# Nanobody recognition of a gamma-glutamylcyclotransferase family protein

The target is a gamma-glutamylcyclotransferase family protein from Cyclonatronum: MKHLVFVYGTLKKGYHNHHLLDGADFVGVSEVMGYELWDLGPYPGIRPAAEAGSAVQVEIYAVDVLTLSLLDGLEGFIAADNPDNYYDRVLTRDKQRRQGWIYVLRESVLHTFQLTKKARKVQDGRY

Starting nanobody, numbered sequentially along the chain: EVQLVESGGGLVQAGGSLRLSCVASGITLSRFAVAWYRQPPGNERDWVATIINDVTLYADSVKGRFTVSRDNAKNTLYLQMNSLEPEDTATYYCWDQRRAIWGQGTLVTVSS

Predicted complex (target, then binder):
């Protein structure tokens, strides 16, 4: 019944959306390979990286299905392959090969921030 | 221009009630996540209440006293505040997650 969720942005401890994880168990800090991190200003997003070895630092939480549904609402994930998704929720593995969910920003959304010059790549993968 | 405008703040006595409104203009409020935060004098912004896909969530300190709601036809987020206490004194802000915008705030002062 519990799901691992890898968070890299405003859901991290000390950020304003963290309260949505108040009932969740903190598992640890890790990295997820194969993504690049973008700072959009008010929140970040990740995209698949062109270069192997790119890493994003994450906090890992174990959440129940109700909490996962609330995170989906926060991130604007409606359903797999839905064109109206803001972030996609995809399954991935951390460096320790633990399987969990991560929210990947839609390419079209990143492009919108790039056109307005608000998107900045985060070199060290840490938001 | 895209704006969120809060209103309904003011001076109220402890035990009283107040209803805040947040009207969006230039955009349609996100139905996925909209929220109220408050900033007590000299402190950081604290989360108060959120509505996500019609599910409502509340900070423990306001649960049972505050009710968040949204009227999509009026493009407005509401916060009904009952049984107000002096510790509820703060500037109240609405937040739209998708657009990443804050309103300008409305001051609520609760006196004993």
């Amino acid at each position: 019944m519990k799901h691992l969720v890898f968070v890299y942005g405003t859901l991290k401890k000390g950020y304003h959306n963290h309260h949505l994880l108040d009932g969740a168990d903190f598992v640890g800090v890790s990295e997820v390979m194969g993504y690049e991190l973008w700072d959009l200003g008010p929140y970040p997003g990740i995209r698949p990286a062109a270069e192997a070895g790119s890493a994003v630092q994450v906090e890992i939480y174990a959440v129940d299905v109700l909490t996962l549904s609330l995170l989906d609402g926060l991130e604007g994930f409606i359903a797999a392959d839905n064109p109206d998704n803001y972030y996609d929720r995809v399954l991935t593995r951390d460096k320790q090969r633990r399987q969990g969910w991560i929210y990947v920003l839609r390419e079209s959304v990143l492009h919108t921030f790039q056109l307005t010059k608000k998107a900045r790549k985060v070199q060290d993968g840490r938001y | 221009e895209v704006q969120l405008v809060e209103s309904g703040g003011g001076l109220v006595q402890a035990g009283g009630s107040l209803r805040l409104s947040c009207v969006a203009s230039g955009i349609t409020l996100s139905r996925f996540a909209v929220a109220w935060y408050r900033q007590p004098p000299g402190n950081e912004r604290d989360w108060v209440a959120t509505i996500i896909n019609d599910v409502t969530l509340y900070a423990d300190s306001v649960k049972g006293r505050f009710t968040v709601s949204r009227d999509n036809a009026k493009n407005t987020l509401y916060l009904q505040m009952n049984s107000l206490e002096p510790e509820d004194t703060a500037t109240y802000y609405c937040w739209d997650q998708r657009r990443a915008i804050w309103g300008q705030g409305t001051l609520v002062t609760v006196s004993s």

All structures and changes in binding described here come from computation, not from experiment.

Variant 1. With L57V in CDR2 and R98N in CDR3, the nanobody ranks worse than its parent, the starting design. There, L57 rests on target L70, while R98 lies against target Y86 and hydrogen-bonds through its backbone to target Y43 and Y86. Shorter side chains may fall short of these partners, but the variant has no reliable pose to show it.

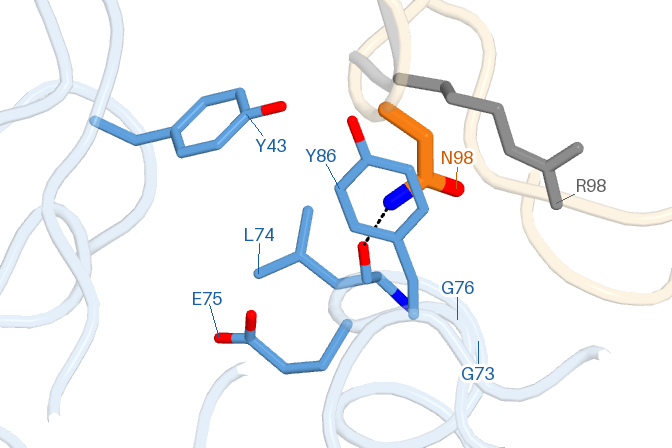
R98N near target Y43 and Y86, with the old side chain gray, the new one orange and target residues blue. Each close-up shows one of several predicted models, with close polar atoms joined by dashes; the text goes by what most predictions agree on, which may be fewer bonds.

Variant 2. Combining F32L in CDR1 with L57E makes predicted affinity much lower. Parent F32 touches target G76 and I78, and L57 meets target L70. Glutamate beside that leucine could be costly, though the model cannot place this variant with confidence.

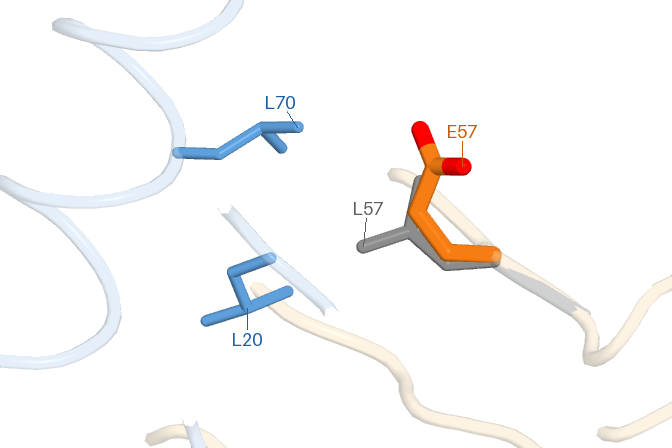
L57E near target L20 and L70, with the variant laid onto the parent's pose.

Variant 3. V55T in CDR2 and Q97E in CDR3 strengthen the modelled interaction. Threonine, similar in shape to valine, preserves the contact with target L70. Glutamate stays against target L74 and adds hydrogen bonds to target H16 and N17. Carboxylate is a good acceptor for such donors, which plausibly explains the gain, although neither substitution is tested alone. This variant becomes the parent.

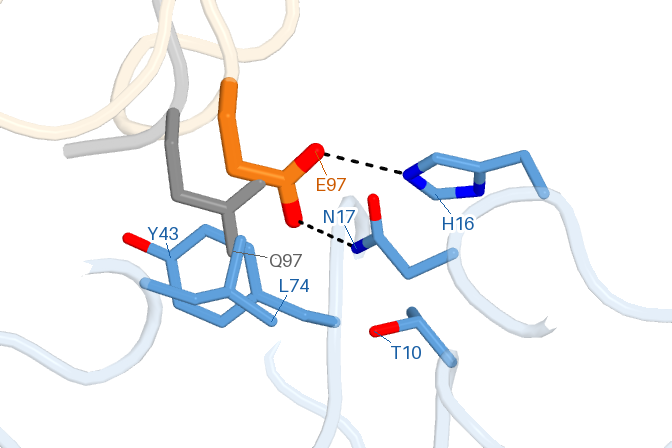
Q97E among target H16, N17 and L74.

Variant 4. F32G together with L57K ranks far better. In the current parent F32 only grazes target G73, so glycine gives up little in leaving the interface. Position 57 shifts from target L70 to L20, and binder I52 gains contact with target L74. Lysine may suit this spot because its hydrocarbon stem can lie on leucine while its charge stays exposed, near target D22. Both substitutions are carried forward, with their separate contributions unknown.

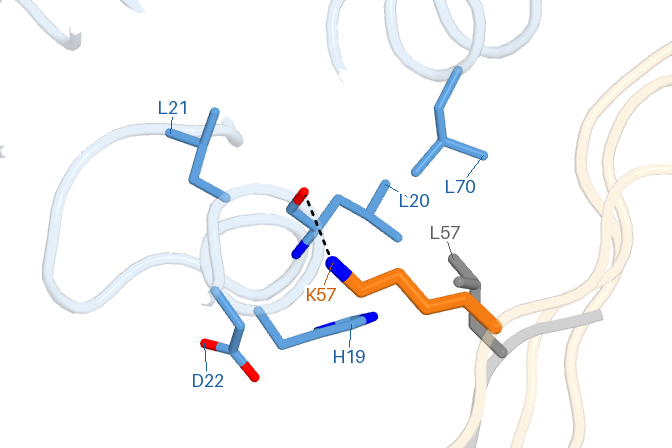
L57K beside target L20, D22 and L70.

Variant 5. The substitutions T50L in CDR2 and R98G make binding much less likely, by the model, and no dependable pose emerges. Parent T50 just brushes target H19 and L20, whereas R98 bonds through its backbone to target Y43 and leans on Y86. Glycine removes that side chain and may loosen the loop.

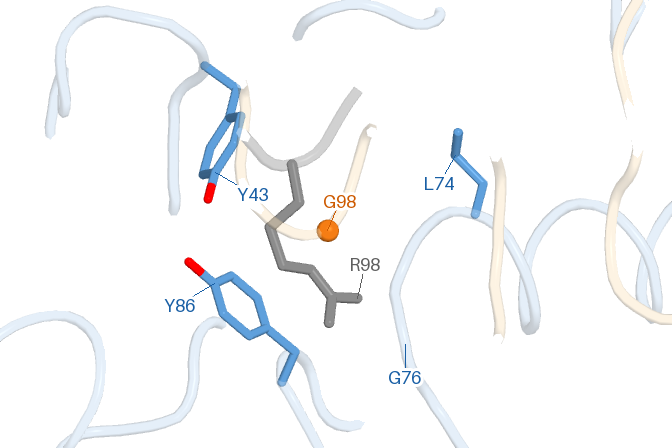
R98G near target Y43 and Y86.

Variant 6. Predicted affinity for I52V with K57Y, both in CDR2, is far lower. Valine keeps target L70 and G73 but loses L74, while tyrosine spreads from target L20 onto H19. New contacts appear, from binder A33 to target L74, N53 to the target S69 backbone and W95 to target P42. However, binder E97 loses its hydrogen bond to target H16, which may matter more than these additions.

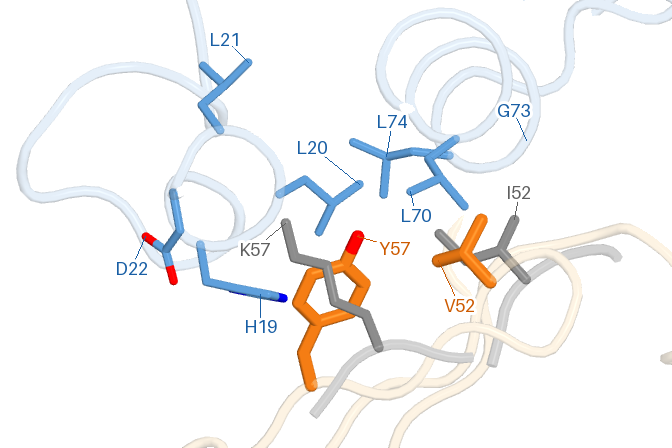
I52V and K57Y with target H19, L20, L70, G73 and L74.

Variant 7. A33L in CDR1, paired with R98Y, ranks far worse. Leucine enlarges a residue that only skims target L74, and tyrosine puts a rigid ring where arginine meets target Y86. Crowding is possible at either site, but the pose is too uncertain to tell.

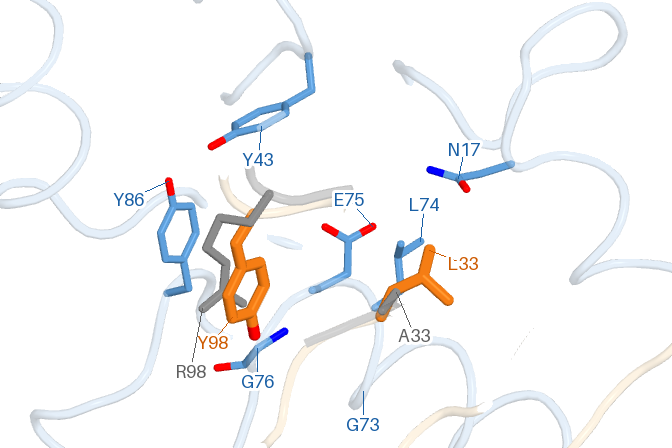
R98Y and A33L near target Y43, L74 and Y86.

Variant 8. When CDR3 carries R98M and A100W, the modelled interaction gets much weaker. Methionine retains the backbone bond to target Y43 and the packing on Y86. Tryptophan keeps alanine's contact with target P42 and extends to H16, and binder R31 reaches target I78. These contacts do not explain the decline; the lost charge or the added bulk might.

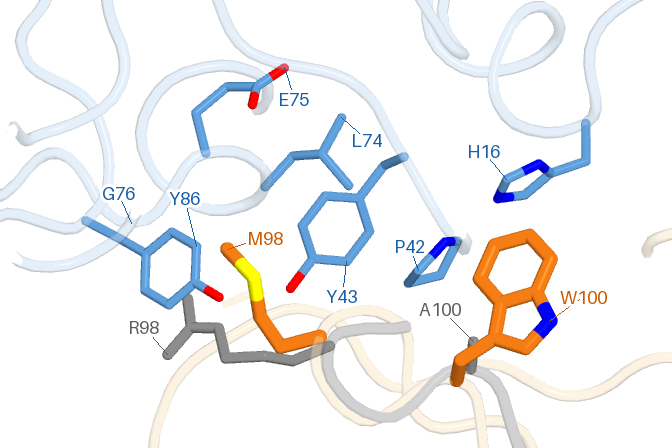
R98M and A100W with target H16, P42, Y43 and Y86.

Variant 9. K57R plus R98F is far less likely to bind, according to the model. R57 adds target L70 to the L20 contact. F98 preserves the contacts with target Y43 and Y86 and also covers E75 and G76. Binder R31 touches target I78 and bonds to the backbones of target G76 and D84. The longer contact list offers no reason for the loss, though a nonpolar ring may be a poorer neighbor than arginine for acidic target E75.

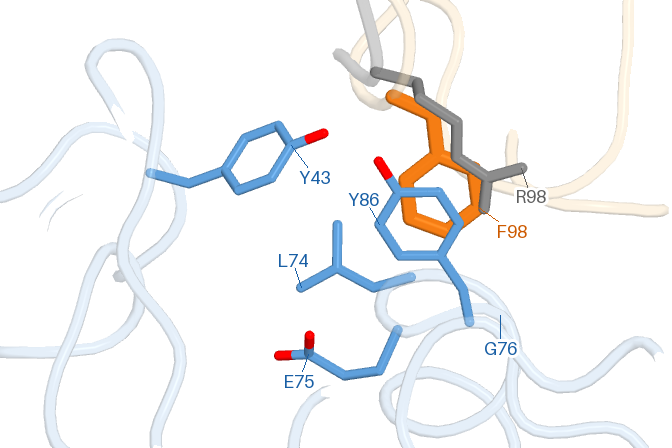
R98F beside target Y43, E75, G76 and Y86.

Variant 10. Introducing I52V, N53L and R98S sharply lowers predicted affinity. In the parent, I52 spans target L70, G73 and L74, neighboring N53 lightly touches target G73, and R98 engages target Y43 and Y86. Serine offers little surface for a tyrosine ring, but without a credible pose the cause remains open.

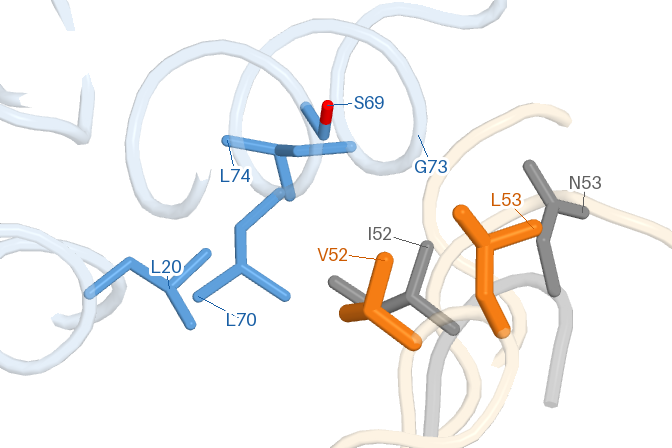
I52V and N53L near target S69, L70, G73 and L74.

Variant 11. A33G with I52V ranks worse. Glycine gives up alanine's faint contact with target L74, and valine again holds target L70 and G73 without reaching L74. Binder T50 settles onto target L20, apparently too little to compensate.

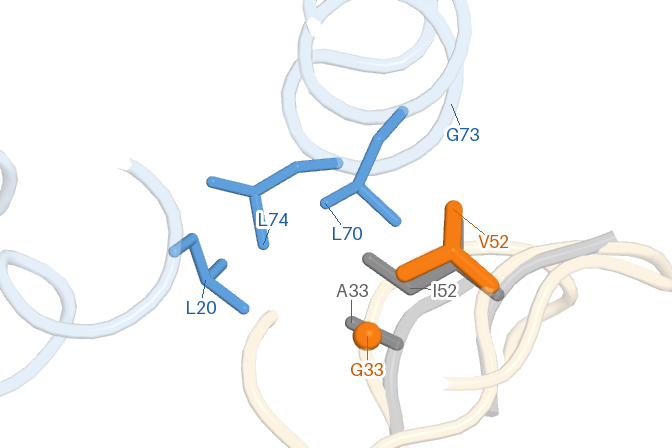
I52V and A33G with target L20, L70, G73 and L74.

Variant 12. For A33P and N53G, the modelled interaction is weaker. Proline sits more firmly on target L74 than alanine does, glycine loses the light touch on target G73, and binder T50 meets target L20. These small shifts give no clear explanation. Proline restricts a backbone and glycine frees it, so loop shape may be involved.

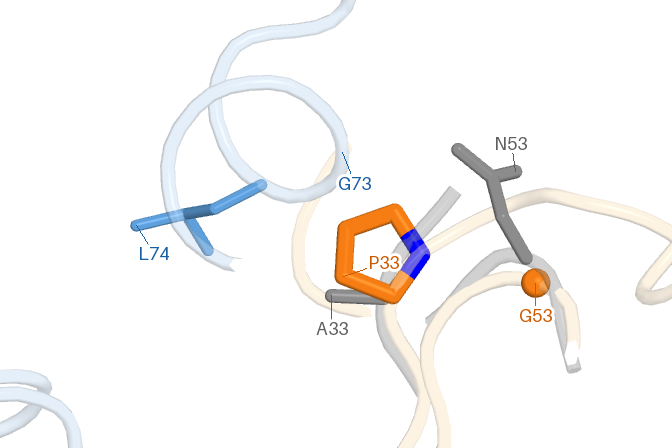
A33P and N53G beside target G73 and L74.

Variant 13. The pair I52F and K57N leaves predicted affinity far below the parent's, with no trustworthy pose. Phenylalanine may be too large for isoleucine's place against target L70, G73 and L74. Asparagine, meanwhile, lacks both the charge and the long stem with which lysine lies on target L20.

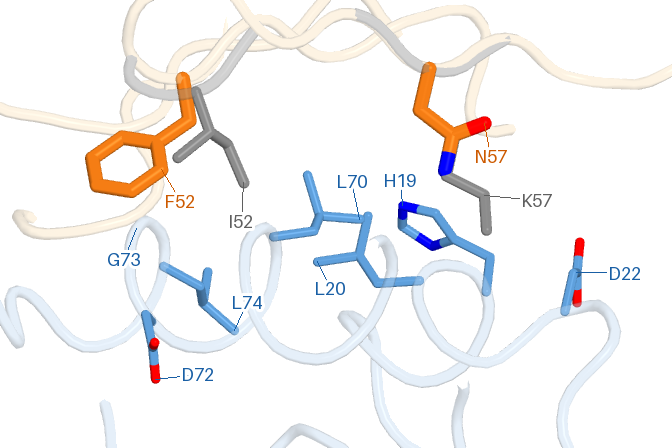
I52F and K57N near target L20, L70, G73 and L74, with the variant laid onto the parent's pose.

Variant 14. A33G, I52A and the CDR3 substitution R99N together rank better. G33 grazes target G73 and L74, A52 retains only target G73, and position 99 makes no lasting contact before or after. Elsewhere, binder W47 and T50 gain packing on target L20, and N53 hydrogen-bonds to target S69. Because glycine leaves the target helix exposed at G73, a small residue opposite may let CDR2 sit closer. Variant 11 also carries A33G, so the difference between them lies with A52, N99 or both. This is the new parent.

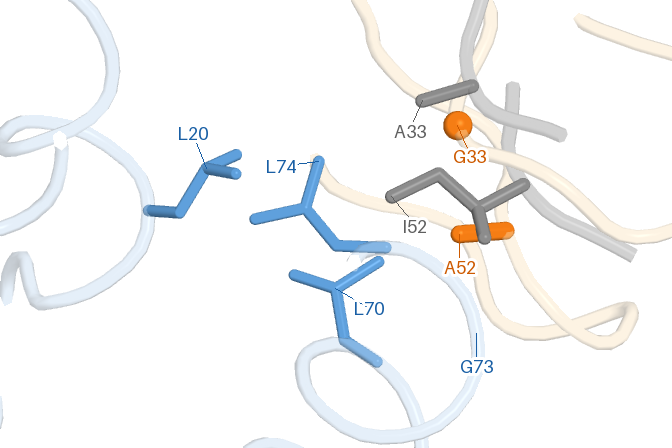
I52A and A33G with target L20, L70, G73 and L74.

Variant 15. With T50F, N53L and R98Y, binding is predicted to be much less likely, and the pose is unresolved. All replace residues with established contacts: T50 on target L20, N53 on target S69 and G73, and R98 on target Y43 and Y86, now also bonding to the L74 backbone. Leucine cannot form asparagine's side-chain hydrogen bonds, nor is tyrosine likely to copy arginine's.

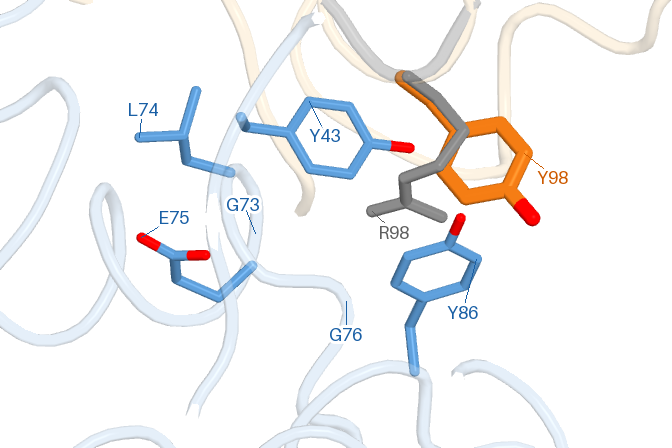
R98Y near target Y43, L74 and Y86, with the variant laid onto the parent's pose.

Variant 16. G33Q, A52V and R98K greatly weaken the modelled interaction. Glutamine bonds to target N17 and rests on L74, and valine adds target L70 to G73. Lysine keeps the charge and the contacts with target Y43 and Y86, but loses the bond to the L74 backbone. Binder W47 leaves target L20, and N53 leaves target S69 and G73. The added bulk at 33 and 52 may undo the parent's close fit.

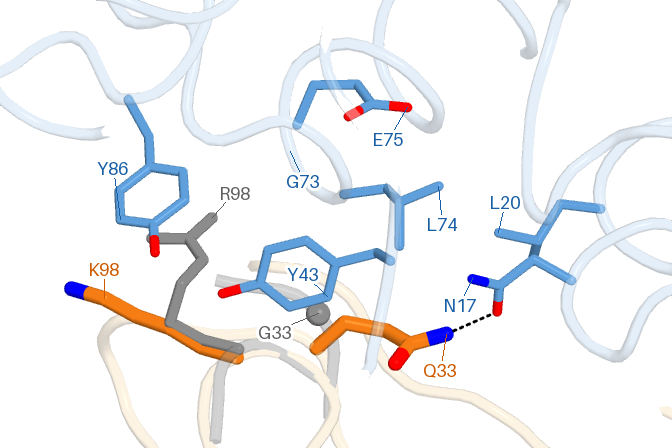
R98K and G33Q with target N17, Y43, L74 and Y86.

Variant 17. T50L with T55Q leaves predicted affinity about the same. Leucine adds target L70 to the L20 contact. Glutamine keeps target L70 and packs against L66 and S69, but gives up threonine's hydrogen bond to S69. Gains and losses may cancel, and the parent is retained. Tolerance of L50 here hints that R98G is the costlier substitution in variant 5, though the parents differ.

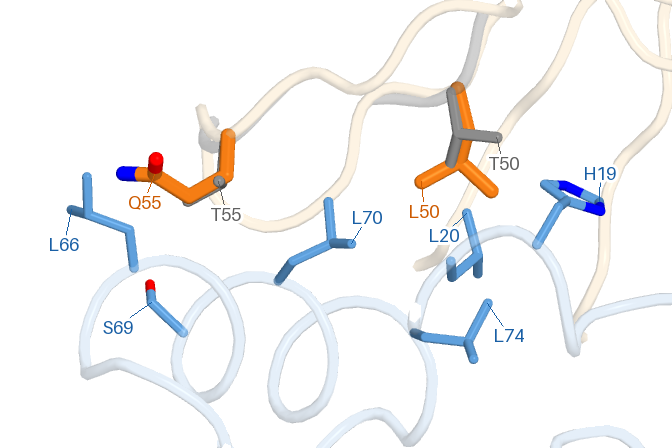
T55Q and T50L with target L20, L66, S69 and L70.

The best design is variant 14, which ranks far above the start and has a confidently predicted interface. It carries F32G, A33G, I52A, V55T, L57K, Q97E and R99N.

Its sequence is: EVQLVESGGGLVQAGGSLRLSCVASGITLSRGGVAWYRQPPGNERDWVATIANDTTKYADSVKGRFTVSRDNAKNTLYLQMNSLEPEDTATYYCWDERNAIWGQGTLVTVSS

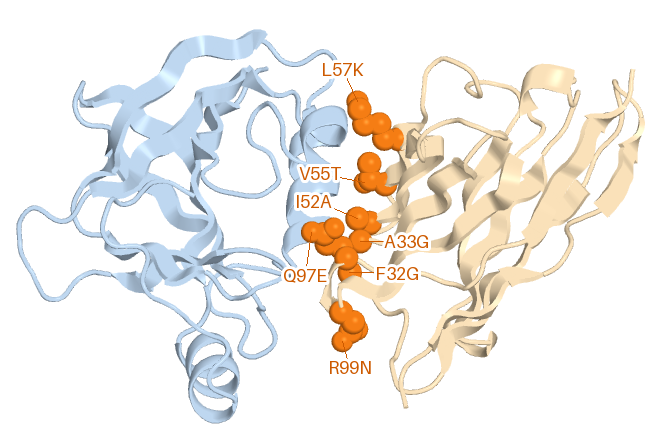
The final complex, with the target pale blue, the binder pale orange and side chains that differ from the start as orange spheres.

The predictions favor a binder that fits closely over the target's helical leucines, L20, L70 and L74, with polar partners around them. Framework W47 packs on target H19 and L20 and hydrogen-bonds to H19, while T50 also covers L20. Small A52 faces target G73, and polar N53 and T55 bond to target S69. Position 57 appears to suit lysine, which lies along target L20 and L70 and bonds to the D22 backbone.

In CDR3, the model favors the acceptor E97 for target H16 and N17, small A100 against target P42, and R98, which joins target Y43, Y86 and the L74 backbone. Every variant replacing R98 ranks worse, even with lysine, although each also carries other substitutions.

The predictions argue against replacing that arginine, adding bulk at 33 or 52, or putting a nonpolar residue at 53. Extra contacts alone are a poor guide: the best design has glycines at 32 and 33, and several variants that touch more of the target rank well below their parent.